# Substitutions in a minibinder against a Colwellia Sel1 repeat protein

The starting design is a 67-residue helical minibinder that lays its first two helices against a Sel1 repeat family protein from an unclassified Colwellia.

Target, possibly one domain of the protein: MQIKQVIIITIISSFLLSCKSTGSIRKSTNSLEVKEVTGITQYKKGNYKKAFYLLKEPAAWGYKGSQYVLAYMFLKGQYVEQSILLGMGWLGVAKEANVKEWNEEYKSFYSYATVQQKQNIDEIVNEYVKKYGLKSQHVTCQKSINTSSNRVDVKCHKYEGLSTLYEVDMVE

Starting binder: QDAESLTKFYLHLLPFVDNPEEARRLLVAFQKNVPKDSPGYKENFERFKAAFAENPERIRAYSRARR

Structure prediction before any mutation:
């Protein structure tokens, strides 16, 4: 998209030629966090069209909660045309966060795939990790023990860095 | 492509069905993507219909939460 290309070019040029790039980095991070929280809220309400448009950009920027919800939107066909392949791609990159339940869900769905389907899933997961994963999008995830529940909580943070915003695949 | 594998995948999605619109879309996706001449098609289709009828509590809870 032209706006995304302008943002990328402006960031690169500003770092090389200008000292006035700091504001755009803060706006981008804050707005992505708001989009994710709001998008997940809309998803829980069943407002799938609004949820998708709020979540697709944070998912592309490496936000794991957004990637997880997008996975199920494709697996179930919520607003988007149903796609096992795209859903498994998003679930595969989301599982980089090492949330136990997400890993178990991935393994379960994967176990029903044929050999050829597993190869196709592995290929798109590898692609999605390269485009939207922890390393390429400068995201780190940490585990902590929730003393109230004895469960392991996972918290992920995105930090500043040069990265590319890729479009989200659709069926067709 | 494998009709049995695809059927198992759709049946595995049943625990994640949360509302009637989602149930309808998943049923349509099953009908579109699983060949009608596949082994056990009728039985699996009835399993889908029964599963949707079995989850009215999710549907009611979901509708109230949207208010």
């Amino acid at each position: 998209m032209q706006i995304k290309q302008v943002i990328i070019i402006t960031i690169i040029s500003s770092f090389l030629l200008s000292c006035k790039s700091t504001g755009s980095i803060r706006k981008s991070t804050n707005s992505l966090e708001v989009k994710e929280v709001t998008g997940i809220t809309q998803y829980k309400k069943g407002n799938y069209k609004k949820a998708f448009y709020l979540l697709k950009e944070p998912a592309a920027w490496g936000y794991k909660g957004s990637q997880y919800v997008l996975a199920y939107m494709f697996l179930k066909g919520q607003y988007v045309e149903q796609s096992i392949l795209l859903g498994m791609g998003w679930l595969g990159v989301a599982k980089e966060a090492n949330v136990k339940e997400w890993n178990e869900e991935y393994k379960s769905f994967y176990s029903y795939a044929t050999v050829q389907q597993k190869q196709n899933i592995d290929e798109i997961v590898n692609e999605y990790v390269k485009k939207y994963g922890l390393k390429s999008q400068h995201v780190t995830c940490q585990k902590s023990i929730n003393t109230s529940s004895n469960r392991v909580d996972v918290k992920c943070h995105k930090y500043e860095g040069l990265s590319t915003l890729y479009e989200v695949d659709m069926v067709e | 492509q494998d009709a049995e594998s695809l059927t198992k995948f759709y049946l595995h999605l049943l625990p994640f069905v949360d509302n009637p619109e989602e149930a309808r879309r998943l049923l349509v996706a099953f009908q579109k993507n699983v060949p009608k001449d596949s082994p056990g098609y009728k039985e699996n289709f009835e399993r889908f219909k029964a599963a949707f009828a079995e989850n009215p509590e999710r549907i009611r809870a979901y509708s109230r939460a949207r208010r």

On binder helix 1, F9, L13 and F16 cover a largely hydrophobic patch that includes target Y72, L75, I84 and F109. Binder D18, in the following loop, and E22, on helix 2, form salt bridges with target K76, while binder K32 pairs with target E81.

All structures and outcomes here are computed, and none is confirmed by experiment. Residues below belong to the binder unless marked as the target's.

## 1. Y10F

For binding to the target, is the Y10F mutant an upgrade or a downgrade?

Prediction: Neither; a sideways move. Removing the hydroxyl from this helix 1 tyrosine costs its hydrogen bond to target Q82, but the ring still rests on that residue. The bond seems to add little here, and the starting design stays.

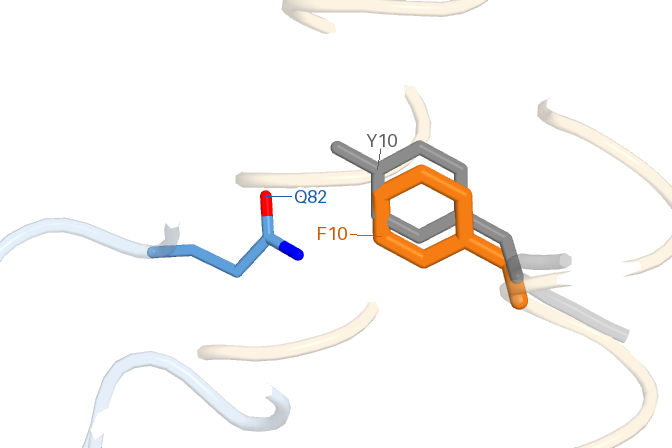
Y10F beside target Q82, with the old side chain gray, the new one orange and the target residue blue. Only one of the repeated predictions is pictured each time, with dashes for its possible hydrogen bonds; the description keeps to bonds found in a majority of the models.

## 2. F9R

Is F9R expected to leave the target bound more firmly than the starting design does?

Prediction: No, less firmly. F9 lies against target I84 and F109, whereas the mutant cannot be placed reliably. A charged arginine probably suits this greasy patch poorly, so F9 stays.

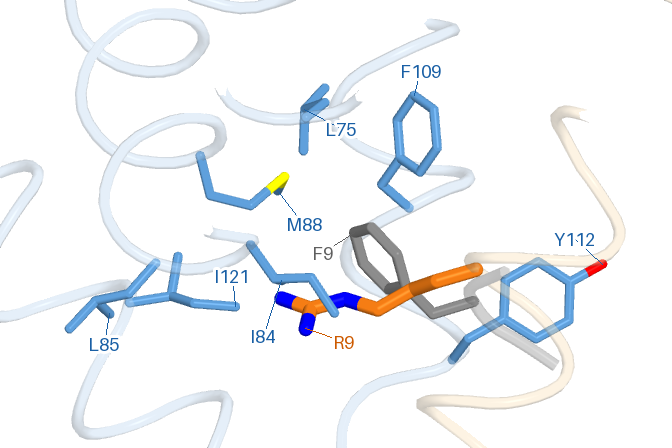
F9R laid onto the earlier pose, near target L75, I84, M88 and F109.

## 3. E22K

Which tag fits the E22K mutant: better, worse or tie?

Prediction: Worse. E22 forms a salt bridge with target K76 and a hydrogen bond with target Q78. The mutant has no dependable pose, but repulsion between the lysines is a likely cause. The starting design stands.

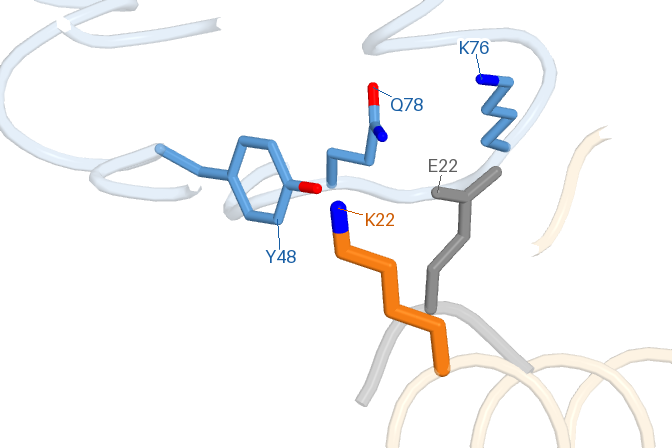
E22K laid onto the earlier pose, near target Y48, K76 and Q78.

## 4. K8N and E22D

Is K8N with E22D an upgrade or a downgrade?

Prediction: An upgrade, and the mutant becomes the best design so far. On helix 1, N8 touches target Y112 as the lysine did. The shorter D22 gives up some packing but keeps the salt bridge to target K76 and the hydrogen bond to target Q78.

Elsewhere, S5 loses its hydrogen bonds and D18 its salt bridge. The contacts do not explain the gain, and neither substitution can be credited alone.

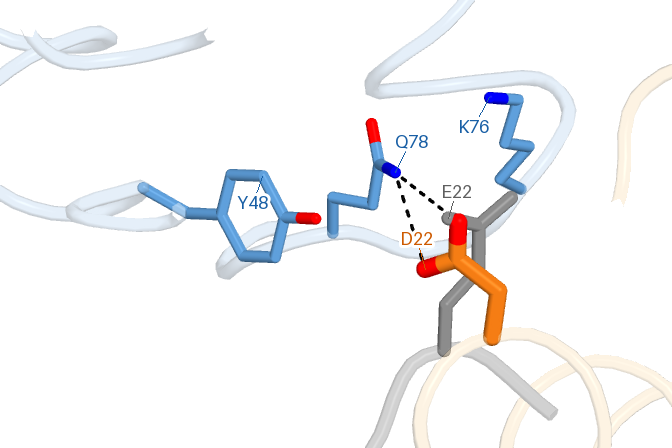
E22D beside target Y48, K76 and Q78.

## 5. Y10F with N8 and D22 in place

Does Y10F now give a firmer modelled hold on the target than the best design so far has?

Prediction: Yes, far firmer, and F10 is carried forward. The ring leaves target Q82 for target I84, a hydrophobic partner suited to phenylalanine. D2 and L6 also gain contact with target T114, and L13 with target Y72.

The same substitution makes little difference in mutant 1, so its value depends on the surrounding sequence. Perhaps losing the hydroxyl now lets helix 1 settle more closely.

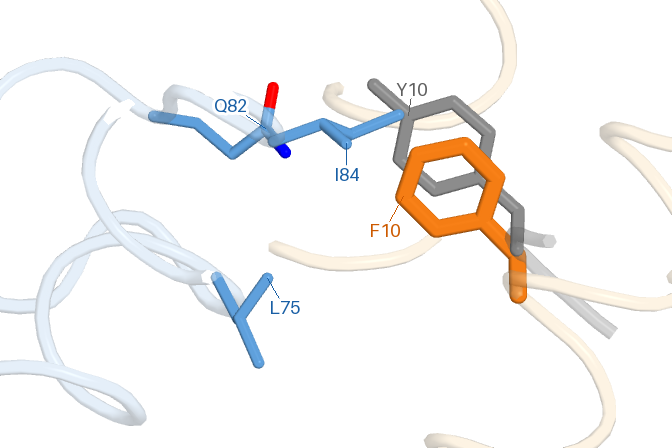
Y10F among target L75, Q82 and I84.

## 6. H12N and Y62R

Better, worse or tie: where does H12N with Y62R fall?

Prediction: Better, and both substitutions are kept. On helix 1, N12 preserves the packing against target F109 and Y112 and makes a hydrogen bond to target S108, which H12 has at the start but lacks by this stage. Position 62, on helix 3, has no lasting target contact before or after. The bond is a plausible contributor, but the substitutions are not tested apart.

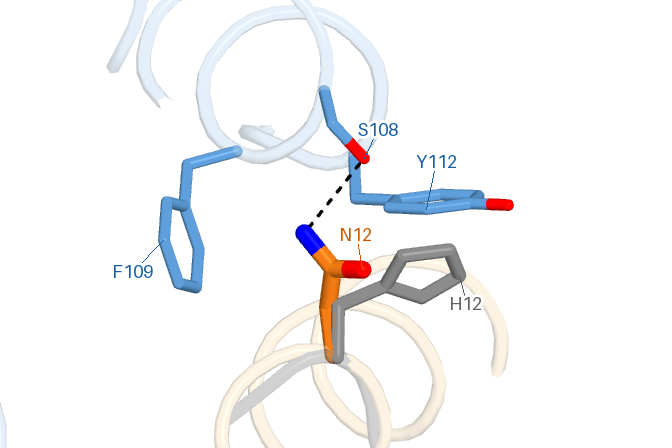
H12N beside target S108, F109 and Y112.

## 7. P15K and F16H

Does P15K with F16H upgrade or downgrade the best design so far?

Prediction: Neither; it comes out about level and is not adopted. Position 15 makes no steady contact either way. Near the end of helix 1, H16 keeps the packing on target Y72 and E105 and the backbone hydrogen bond to target K76, but loses target F109.

Nearby, L13 gains contact with target K76 as D18 loses its salt bridge, and D22 replaces N19 in bonding to target Y48. These changes may roughly cancel.

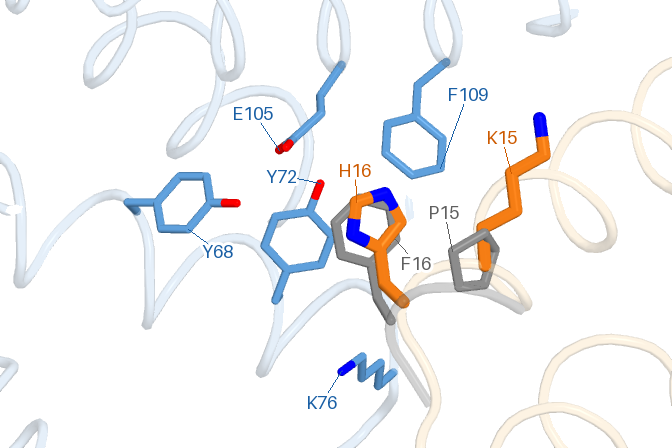
F16H and P15K, with target Y72, K76, E105 and F109.

## 8. N19V

Is the target predicted to be held more firmly with N19V?

Prediction: No, far less firmly, so N19 stays. This loop asparagine hydrogen-bonds to target Y48, which the nonpolar valine only grazes. Helix 1 also shifts: F10 returns from target I84 to Q82, L6 loses target T114, and L13 loses target Y72.

Mutant 7 tolerates losing the N19 bond, with D22 stepping in. The damage here may therefore come from leaving that bond unreplaced, or from a branched side chain reshaping the loop.

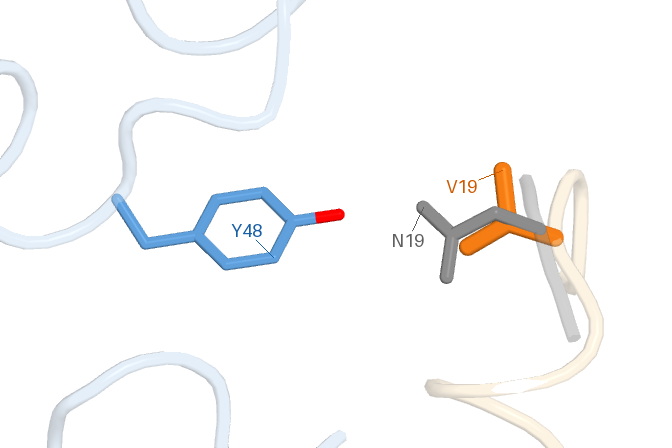
N19V beside target Y48.

## 9. D2L and F10I

How should D2L with F10I be tagged: better, worse or tie?

Prediction: Worse, by a wide margin, and neither is kept. L2 leaves target T114 and only brushes target Q117, while I10 loses target I84 without finding another steady partner. K32 and N33 also lose their hydrogen bonds to target Q82. Isoleucine may lack the ring's reach, though D2L could share the blame.

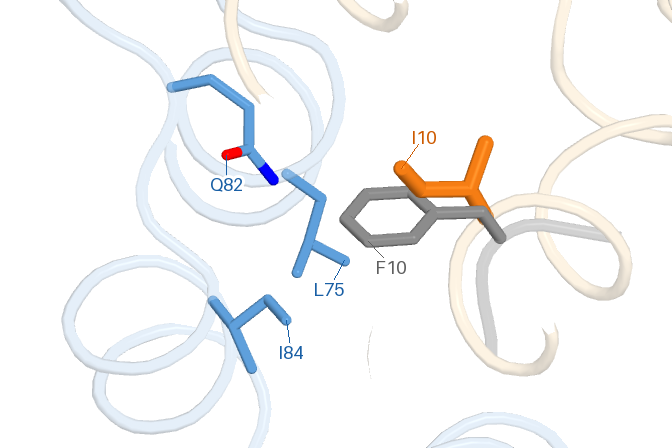
F10I near target L75, Q82 and I84.

## 10. F16Y and A29T

Is the mutant carrying F16Y and A29T an upgrade or a downgrade?

Prediction: A large downgrade, and it is set aside. Y16 keeps the partners of F16, and T29 on helix 2 still meets target Q82, so the local contacts offer no explanation. The losses lie elsewhere: L6 with target T114, N19 with target Y48, and the D22 salt bridge with target K76. The added bulk may nudge the binder out of position.

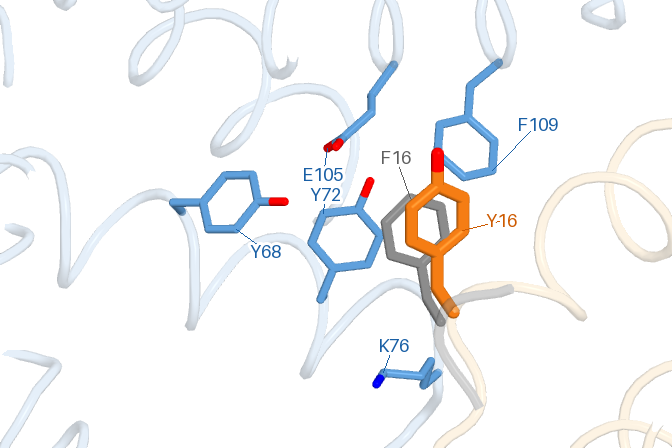
F16Y among target Y68, Y72, K76, E105 and F109.

## 11. F10N and N12Y

Should we expect F10N with N12Y to bind more firmly than the best design so far?

Prediction: No, much less firmly, and both are dropped. No reliable pose emerges. Plausibly, asparagine cannot replace the hydrophobic ring against target I84, and tyrosine is too large for the site beside target S108, F109 and Y112. Either could be responsible.

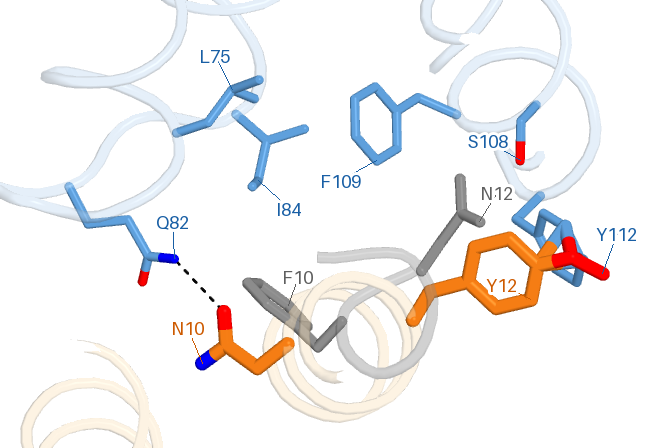
N12Y and F10N, with target Q82, I84, S108, F109 and Y112.

## 12. L13V and R25L

Does L13V with R25L rate as better, worse or a tie?

Prediction: Worse, so L13 and R25 remain. V13 keeps target F109 and picks up target K76, but loses target Y72 and L75. On helix 2, R25 spans target Y48, K76 and Q78, of which leucine reaches only Q78. D18 also loses its salt bridge. Both side chains become shorter, which probably leaves the interface less well filled.

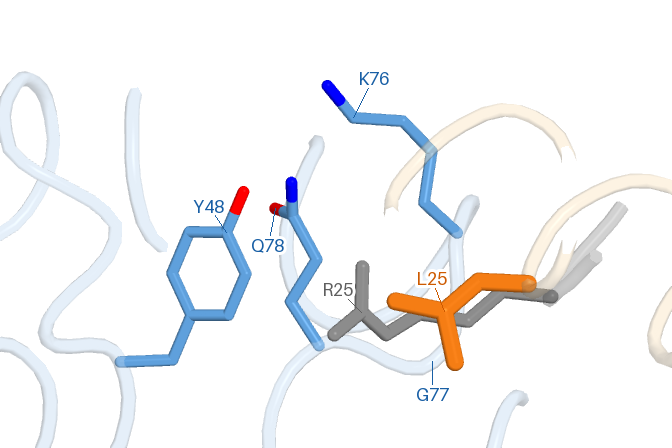
R25L near target Y48, K76, G77 and Q78.

## 13. L6K and N12M

For target binding, is L6K with N12M a step up or a step down?

Prediction: A long step down, and neither is retained. On helix 1, K6 gives up leucine's packing on target T114 and scarcely reaches target I84 and Q117. M12 still lies against target S108, F109 and Y112, but the hydrogen bond is gone.

F10 also loses target I84, and D18 and D22 lose their salt bridges to target K76. New hydrogen bonds from S5 and D22 apparently fail to compensate.

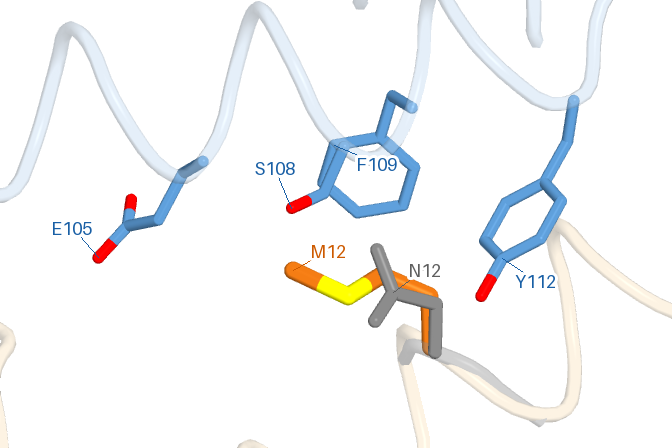
N12M beside target E105, S108, F109 and Y112.

## 14. N8V

Does N8V tighten the computed grip on the target?

Prediction: No, it loosens it greatly, and N8 stays. Both side chains rest on target Y112, and the contacts leave the result unexplained. Valine's branched shape may sit poorly in this helix, but that is conjecture.

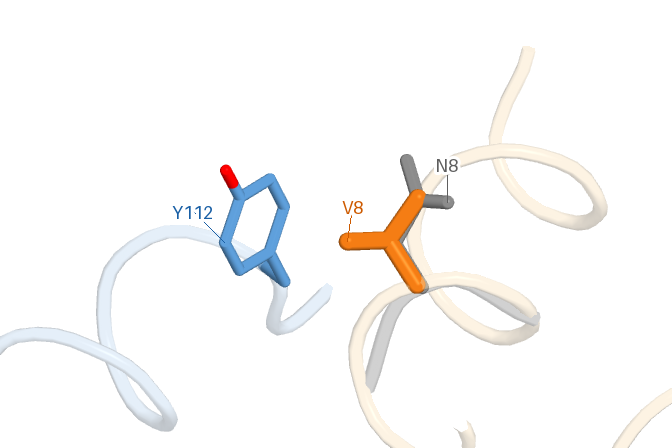
N8V beside target Y112.

## 15. S5L and N33F

Which label suits S5L with N33F: better, worse or tie?

Prediction: Far worse, and the best design so far is unchanged. L5 gains packing on target Y112 and T114, while its neighbour L6 loses the latter. On helix 2, F33 touches target Q82 but gives up asparagine's hydrogen bond to it and the contact with target I84.

The K32 bond to the target Q82 backbone and the D18 salt bridge go too. Extra hydrophobic bulk seems a poor trade for these polar links.

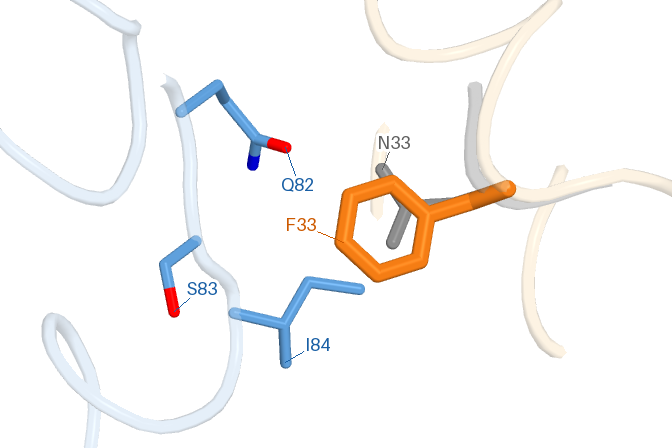
N33F near target Q82, S83 and I84.

## 16. N8P and N12P

Do N8P and N12P together make an upgrade or a downgrade?

Prediction: A severe downgrade, and both asparagines stay. They lie against target Y112, with N12 also bonding to target S108, whereas the mutant's placement is uncertain. Proline lacks the backbone NH needed for helical hydrogen bonding, so these substitutions probably distort helix 1.

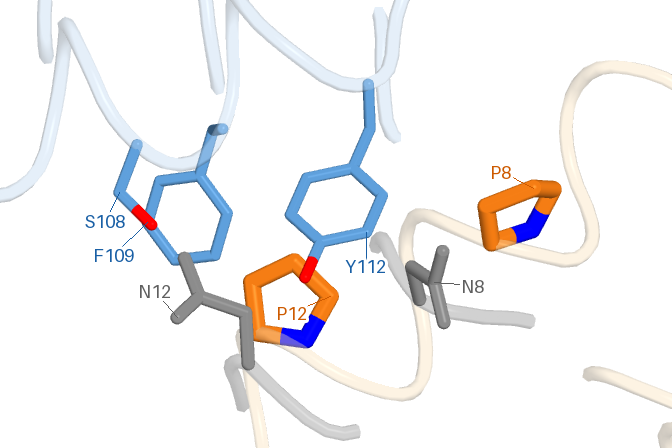
N12P and N8P, with target S108, F109 and Y112.

## 17. N8K and N19V

Is N8K with N19V predicted to hold the target more firmly than the best design so far?

Prediction: No, far less firmly, and it is not adopted. K8 still meets target Y112, but V19 loses the hydrogen bond to target Y48. L13 loses target Y72, and K32 and N33 lose their bonds to target Q82, although the R66 backbone gains one to target R151. N19V alone is very costly in mutant 8, so it may account for this result without any harm from N8K.

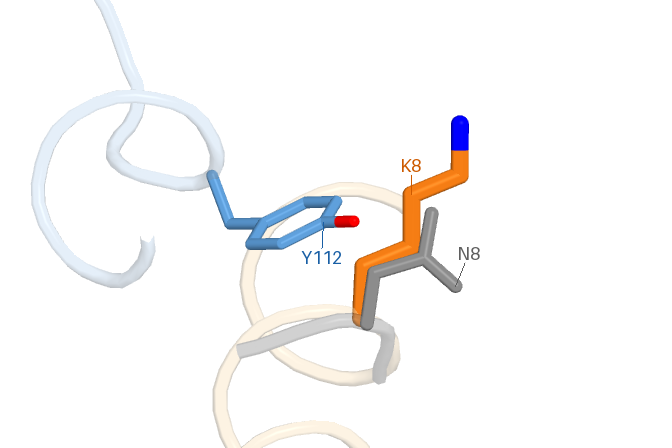
N8K beside target Y112.

## The final design

The best design overall is mutant 6, which carries K8N, Y10F, H12N, E22D and Y62R. It is predicted to bind far better than the starting design, and its interface is modelled with confidence.

Final binder: QDAESLTNFFLNLLPFVDNPEDARRLLVAFQKNVPKDSPGYKENFERFKAAFAENPERIRARSRARR

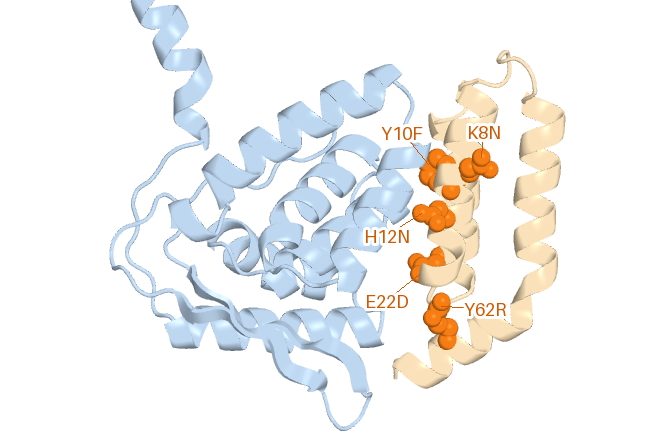
The whole final complex, with the target pale blue, the binder pale orange and the side chains that differ from the start as orange spheres.

## What this target wants from a binder

The predictions favor an intact helix 1 with large hydrophobic side chains. F9, F10, L13 and F16 cover target Y72, L75, I84, M88 and F109, while L6 meets target T114. F10 gives the only gain traced to a single substitution, and it appears once N8 and D22 are present. Beside target Y112, the favored design has small polar asparagines at 8 and 12, the latter bonding to target S108.

In the loop and helix 2, the predictions favor polar partners: an acid at 22 facing target K76, asparagine at 19 for target Y48, a long arginine at 25, and K32 and N33 for target E81 and Q82.

They disfavor arginine at 9, lysine at 22, and valine at 8 or 19. On the less direct evidence of paired substitutions, they also argue against prolines at 8 and 12, smaller side chains at 10, 13 and 25, lysine at 6, bulky replacements at 12 and 33, and F16Y combined with A29T.